The target is the DNA mimic protein DMP19 C-terminal domain-containing protein from Actinoplanes.

Target sequence: MNVIDAVWKRACGHQGGGVGDRHLSALLLVHGAMLNGGAGTAVVGFDPAELRAAVEACEYFGLNGLASLFREIPAAAASADDEERLNAAFQDMDPDGLMVPAAFEDRYAATPEDFDPVAKRRFGRGER

Starting antibody Fv, with heavy (HC) and light (LC) chains each numbered sequentially: VH: QITLKESGPTLVKPTQTLTLTCTFSGFSPNTGGMSMSWIRQPPGKALEWLASIGTLDRKDYNPSLKSRLTVTKDTSKNQVVLTMTNMDPVDTATYYCARGLLGSLDYWGQGTLVTVSS VL: DIQMTQSPSSLSTSVGDRVTITCRASQDIYNDLAWYQQKPGKAPKLLIYDADNLQSGVASRFSGSGSGTDFTFTISSLQPEDVATYFCQQVFDDATTFGQGTKLEIK

Predicted structure:
């Protein structure tokens, strides 16, 4: 498992104390619910503090469009039309599914010190 | 429902290049921590990992076979393709495509037997 | 690369017995270990991930334990349908490797 996947895995388990680790965990929690069940799942699955943490995590990773969408999740509780519109906006924002992985890898490359160290992996001398 | 299926030739001559395609459905391979892997198993022998391709197309190869292997992914077709050059009778095996989630291979194709023989 | 050594290579025991299979890594792999079941003519099936977590849909008689270099897989009460070969896999390194397998049979 490479370093990027190890940090991602740790974040899924809510492990790691670095500021990057904590933001990744908060982001993946709400983003995963959007992927699996949409805004209707996310609005009932998380308290306001968890949703705010996910918004802040989006901003940390430079995902301001996603941050704006996440701020609207509570509206899905009041209206099936709002839920459907939010789900469509979510899908349209990232049809390839690469937005969050790419933002994470860019941030990790830029500020790896924001993340707890990962045990050394066996990278061969010919890493190219 | 998640499915994976290997396709390609079942008989290859020595020195030829093997190309196998894995067609999958029911998930996106672009999720972080997710990978698509190729594993082979000679009859009656242990599993051997060949290659993996992950999010943003990071590729990893078995070091003992790296010079012979290429893995690519086409997310628009839900396909992963393995190419293995200079096939030899010792490469006769069942070849599996598998999904890796956070390192573990949680879904496998049925496998395809590839026989390398004159 | 990281060598995974399983013990025993084969085992024959009775329905209802407790089965124990061990896996040793050639270096510290923390808890980055998976266990698989493979029945003849079929693909492997994931049973245990991260050394001790039961995969969804897997019977509770299966369990795993250990960390570092020494890992144990247990079937608490062997059932007839558990006849298979069992493999461990380290997922710590990019170059993942499997144990040689343990063939389990019923007497």
């Amino acid at each position: 498992m490479n370093v990027i996947d190890a940090v991602w895995k740790r974040a899924c388990g809510h492990q790691g104390g670095g500021v990057g680790d904590r933001h990744l965990s908060a982001l993946l929690l709400v983003h995963g619910a959007m992927l699996n069940g949409g805004a209707g799942t996310a609005v009932v699955g998380f308290d306001p503090a968890e949703l705010r943490a996910a918004v802040e995590a989006c901003e940390y990773f430079g995902l301001n469009g996603l941050a704006s969408l996440f701020r609207e999740i509570p509206a899905a509780a009041a209206s099936a039309d709002d839920e459907e519109r939010l789900n469509a906006a979510f899908q349209d924002m990232d049809p390839d599914g690469l937005m969050v992985p790419a933002a994470f890898e860019d941030r990790y490359a830029a500020t790896p010190e924001d993340f707890d160290p990962v045990a050394k992996r066996r990278f061969g001398r010919g890493e190219r | 429902q998640i499915t994976l299926k290997e396709s390609g030739p079942t008989l290859v001559k020595p020195t030829q290049t093997l190309t196998l395609t894995c067609t999958f459905s029911g998930f996106s391979p672009n999720t972080g921590g997710m990978s698509m892997s190729w594993i082979r198993q000679p009859p009656g022998k242990a599993l051997e990992w060949l290659a993996s391709i992950g999010t943003l197309d990071r590729k990893d190869y078995n070091p003992s076979l790296k010079s012979r292997l290429t893995v690519t992914k086409d997310t628009s077709k839900n396909q992963v393709v393995l190419t293995m050059t200079n096939m030899d009778p010792v490469d006769t095996a069942t070849y599996y495509c598998a999904r890796g989630l956070l390192g573990s291979l949680d879904y496998w194709g049925q496998g395809t037997l590839v026989t390398v023989s004159s | 690369d990281i060598q995974m050594t399983q013990s025993p290579s084969s085992l024959s025991t009775s329905v209802g017995d407790r089965v124990t299979i061990t896996c040793r890594a050639s270096q510290d792999i923390y808890n980055d270990l998976a266990w698989y079941q493979q029945k003849p003519g079929k693909a492997p099936k994931l049973l245990i991930y991260d050394a001790d977590n039961l995969q969804s849909g897997v019977a509770s008689r299966f369990s795993g334990s250990g960390s570092g270099t020494d890992f144990t897989f247990t079937i608490s009460s062997l059932q007839p349908e558990d006849v298979a070969t069992y493999f461990c896999q380290q997922v710590f390194d990019d170059a993942t490797t499997f144990g040689q397998g343990t063939k389990l049979e019923i007497k």

All structures and effects described here come from computational prediction, not measurement.

## Trial 1: HC Gly32

HC Gly32 to Ile changes a CDR-H1 residue whose backbone hydrogen bonds to target Trp8. The predicted loss is large. The complex can no longer be modelled reliably, perhaps because a branched side chain does not fit so close to the target.

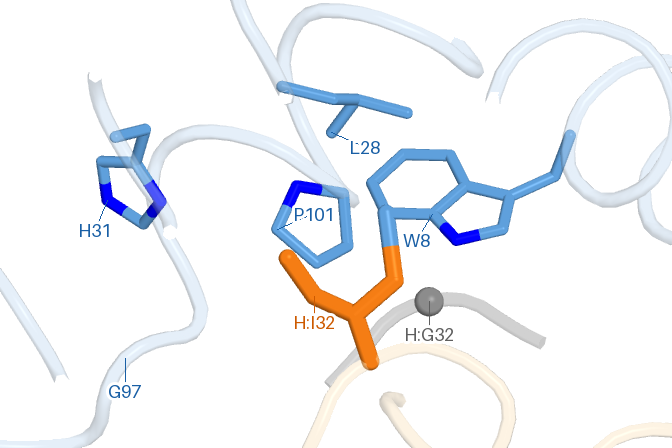
HC Gly32 (gray) to Ile (orange), with target Trp8, Gly97 and Pro101 among the residues in blue. These views use one predicted model apiece and draw its polar contacts as dashes; the text counts only contacts that most of the models share.

## Trial 2: LC Val91

In CDR-L3, LC Val91 to Thr alters a residue that shares a backbone hydrogen bond with target Met1. This is predicted to be very harmful, and the binder's placement becomes uncertain. Threonine has nearly valine's shape, so its hydroxyl may unsettle nonpolar packing that supports the loop.

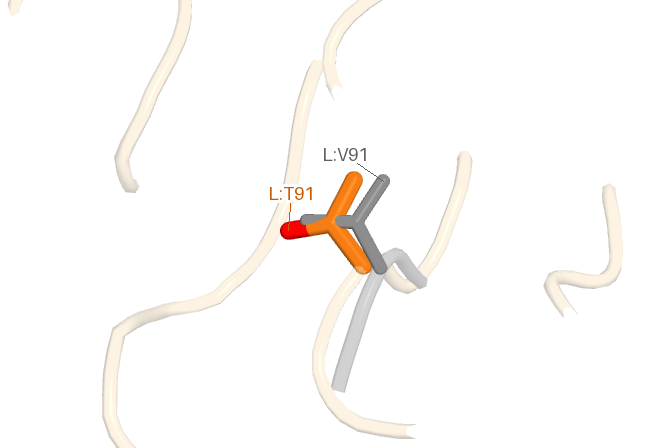
LC Val91 to Thr, overlaid on the earlier design's pose.

## Trial 3: HC Gly32

HC Gly32 to Pro places a ring at the backbone contact with target Trp8. The result is a large predicted loss, with no dependable binding geometry. Proline probably forbids a loop shape that glycine allows.

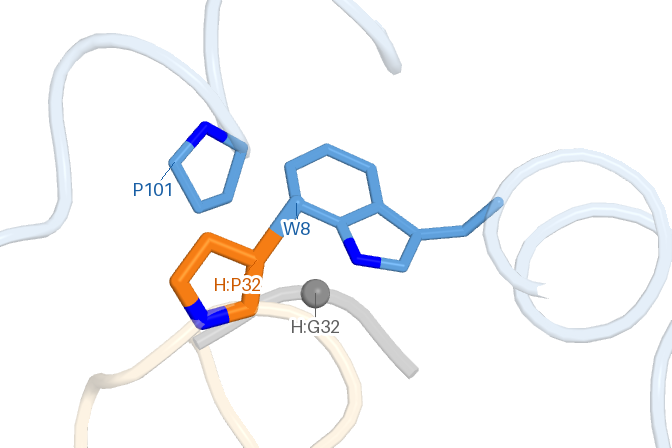
HC Gly32 to Pro beside target Trp8 and Pro101.

## Trial 4: LC Asp93

The mutation is LC Asp93 to Val, in CDR-L3. The aspartate hydrogen bonds to the backbones of target Met1 and Arg122, and rests against that arginine in a salt bridge. Valine is predicted to be very harmful. No reliable complex emerges, plausibly because a nonpolar side chain cannot replace the charge pairing.

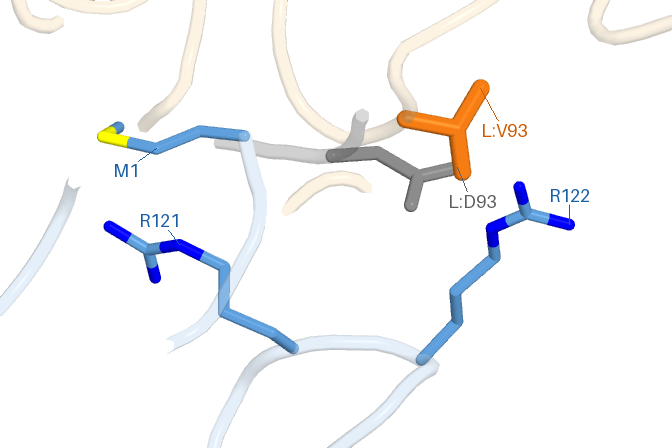
LC Asp93 to Val with target Met1, Arg121 and Arg122.

## Trial 5: HC Ser28

HC Ser28 to Arg lengthens a CDR-H1 side chain that only grazes target Asp96. The predicted gain is large, making this the best design so far. Arginine lies against target Asp96, forms a salt bridge with it, and hydrogen bonds to the backbones of target Pro95 and Asp96. Its reach and positive charge likely suit this acidic loop.

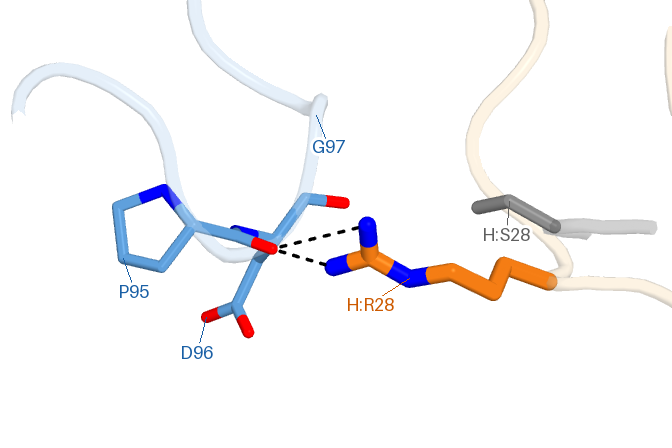
HC Ser28 to Arg with target Pro95, Asp96 and Gly97.

## Trial 6: HC Leu102

With HC Arg28 carried forward, HC Leu102 to Asp replaces a CDR-H3 residue that leans on target Lys9. A large predicted loss follows, and the docking becomes uncertain. Although an acid could pair with lysine, this site seems to need nonpolar bulk.

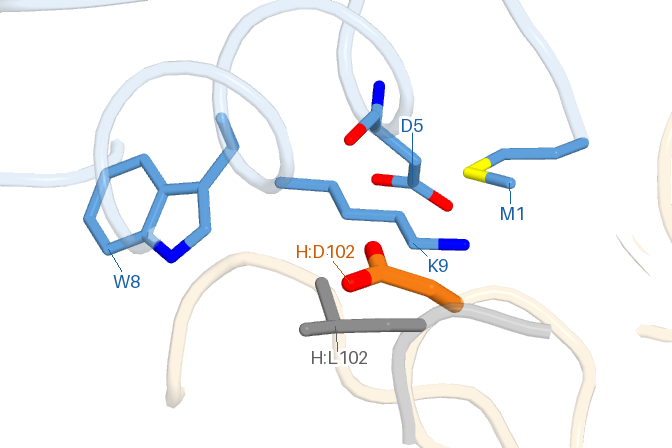
HC Leu102 to Asp, overlaid on the earlier pose with target Met1, Asp5, Trp8 and Lys9.

## Trial 7: LC Asp94

LC Asp94 to Ser removes a CDR-L3 charge that sits against target Arg122 in the best design so far. It is predicted to be harmless but no better, and is not kept. Serine touches target Phe123 instead. LC Asp93 loses its salt bridge, and HC Arg28 and Asn30 lose their hydrogen bonds to the backbone of target Asp96. These shifts do not explain the unchanged outcome.

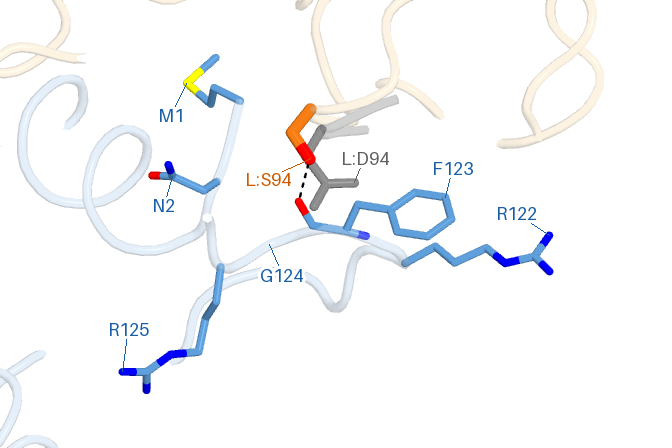
LC Asp94 to Ser near target Met1, Asn2, Arg122 and Phe123.

## Trial 8: LC Phe92

LC Phe92 to Tyr adds a hydroxyl to a CDR-L3 residue that contacts target Lys120 and bonds backbone to backbone with target Met1. The mutation is predicted to be harmful. The backbone bond survives, but the Lys120 contact passes to LC Tyr30. LC Asp32 loses its salt bridge to target Lys9, and LC Asp93 its packing against target Arg122, suggesting that the hydroxyl displaces nearby loops.

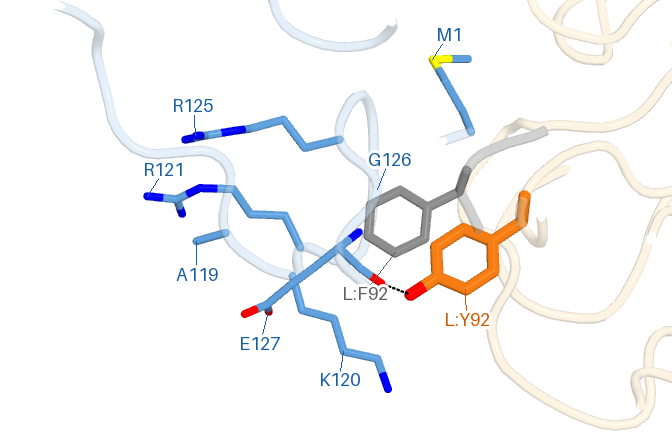
LC Phe92 to Tyr near target Met1, Lys120 and Arg121.

## Trial 9: HC Arg28 and Leu102

HC Arg28 to Phe and HC Leu102 to Glu change, respectively, the partner of target Pro95 and Asp96 and a partner of target Lys9. Together they are predicted to be very harmful, leaving no trustworthy pose. Losing arginine's polar bonds or burying an acid could each be responsible.

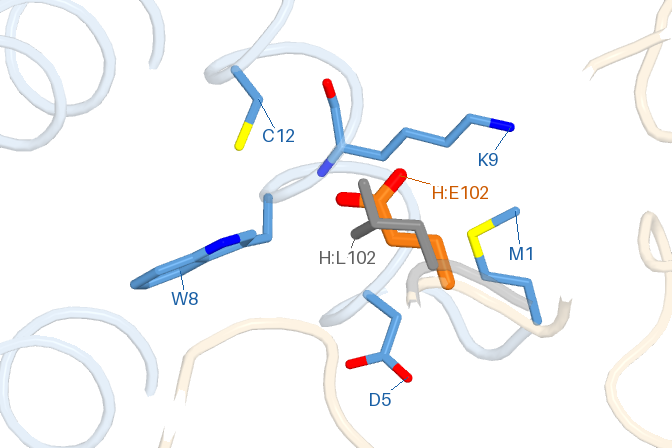
HC Leu102 to Glu, overlaid on the earlier pose near target Met1, Asp5, Trp8 and Lys9.

## Trial 10: HC Gly32 and LC Asp94

HC Gly32 to Trp, at the bond to target Trp8, comes with LC Asp94 to Leu, at the contact with target Arg122. The pair gives a large predicted loss and cannot be docked reliably. Crowding at HC position 32 would fit the earlier trials, though the leucine may contribute.

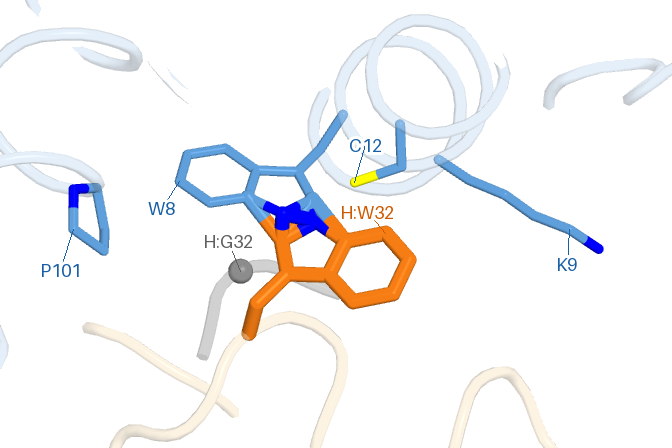
HC Gly32 to Trp with target Trp8, Lys9, Cys12 and Pro101.

## Trial 11: HC Pro29 and Asp60

HC Pro29 to Leu in CDR-H1 accompanies HC Asp60 to Glu in CDR-H2. The old residues just brush target Leu98 and Asn2, respectively. The combination is predicted to be helpful, and both mutations are kept.

Both new residues still touch the target only lightly, with glutamate also reaching target Gly124 and Arg125. HC Arg58 gains packing against target Gly124 and a hydrogen bond to its backbone, while HC Arg28 and Asn30 lose their bonds to the backbone of target Asp96. A closer fit to the target's C-terminal tail may explain the gain, but neither mutation can be credited alone.

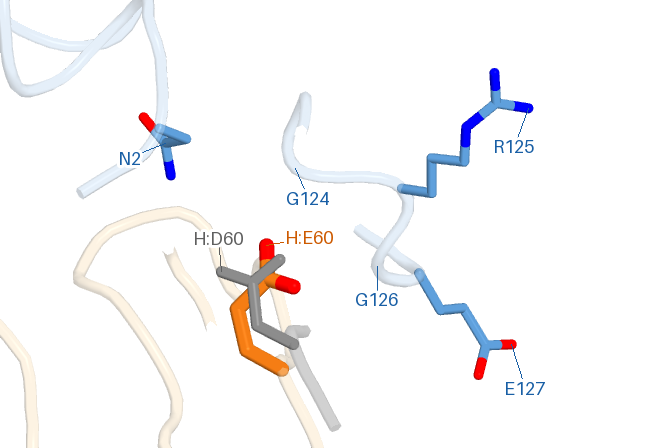
HC Asp60 to Glu with target Asn2 and Gly124 through Glu127.

## Trial 12: HC Leu102

HC Leu102 to Phe puts an aromatic ring at the contact with target Lys9. It brings a predicted gain and joins the best design so far. The ring meets target Met1, Asp5, Trp8 and Lys9, probably filling the site better than leucine without the cost of burying a charge.

Elsewhere, HC Arg58 and Glu60 engage target Gly126, although HC Arg58 also nears the like charge of target Arg128. LC Asp93 loses its backbone bond to target Met1 and its packing on target Arg122, and LC Asp94 loses a bond to target Gly124.

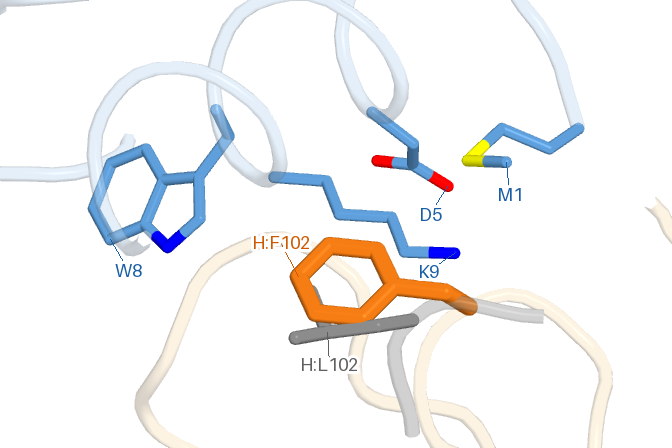
HC Leu102 to Phe with target Met1, Asp5, Trp8 and Lys9.

## Trial 13: HC Gly32

HC Gly32 to Pro now enters the updated design, where glycine still bonds to target Trp8. It is predicted to be very harmful. Proline presses against target Trp8 and Pro101 but loses the hydrogen bond, and the added packing apparently cannot compensate.

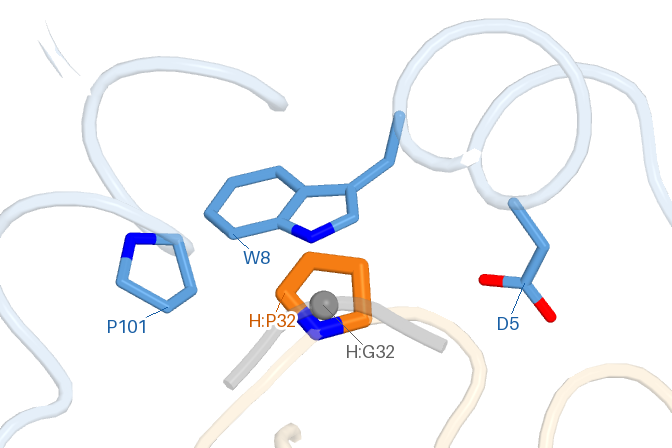
HC Gly32 to Pro with target Asp5, Trp8 and Pro101.

## Trial 14: HC Gly33

HC Gly33 to Lys alters a CDR-H1 residue whose backbone hydrogen bonds to target Asp5. The predicted loss is large, and no reliable arrangement is found. Despite the complementary charge, there is probably too little room for lysine.

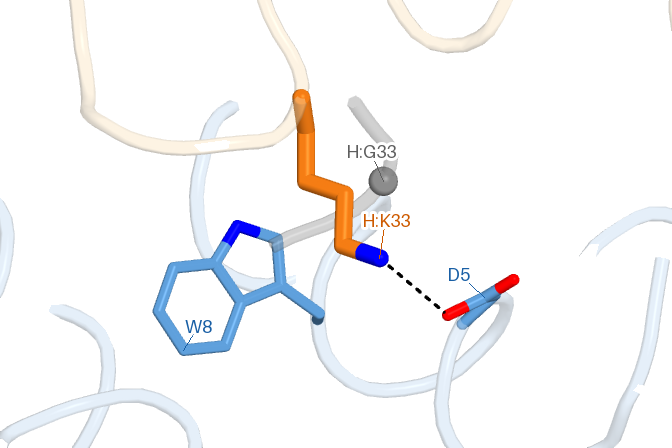
HC Gly33 to Lys with target Asp5 and Trp8.

## What the predictions favor

The best design overall comes from trial 12 and shows a large predicted gain over the start. It carries HC Ser28 to Arg, Pro29 to Leu, Asp60 to Glu and Leu102 to Phe.

Final sequence: VH: QITLKESGPTLVKPTQTLTLTCTFSGFRLNTGGMSMSWIRQPPGKALEWLASIGTLDRKEYNPSLKSRLTVTKDTSKNQVVLTMTNMDPVDTATYYCARGLFGSLDYWGQGTLVTVSS VL: DIQMTQSPSSLSTSVGDRVTITCRASQDIYNDLAWYQQKPGKAPKLLIYDADNLQSGVASRFSGSGSGTDFTFTISSLQPEDVATYFCQQVFDDATTFGQGTKLEIK

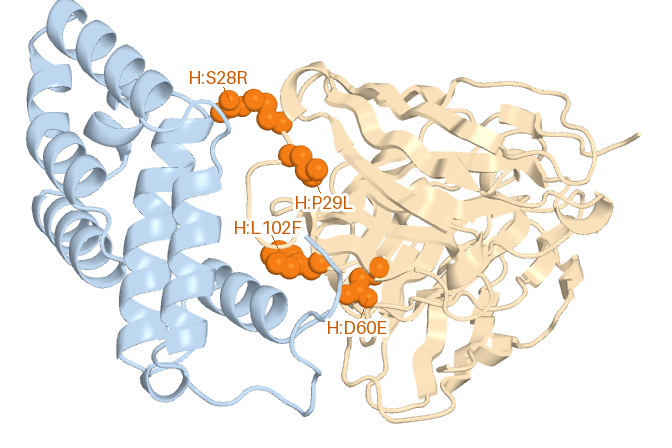
The final complex, with the target pale blue, the binder pale orange and side chains that differ from the start as orange spheres.

Against the target helix bearing Asp5, Trp8 and Lys9, the predictions favor glycines at HC 32 and 33 and a large nonpolar ring at HC 102. They favor arginine at HC 28, though in the final model it retains only its bond to target Pro95. HC Leu29 and Glu60 are supported as a pair, with CDR-H2 lying along the target's tail. Near target Met1, Arg121 and Arg122, the preference is for nonpolar LC Val91 and Phe92 followed by acidic Asp93, while LC 94 tolerates serine.

The predictions argue against bulk or proline at HC 32, lysine at HC 33, an acid at HC 102, added hydroxyls at LC 91 and 92, and a nonpolar replacement at LC 93.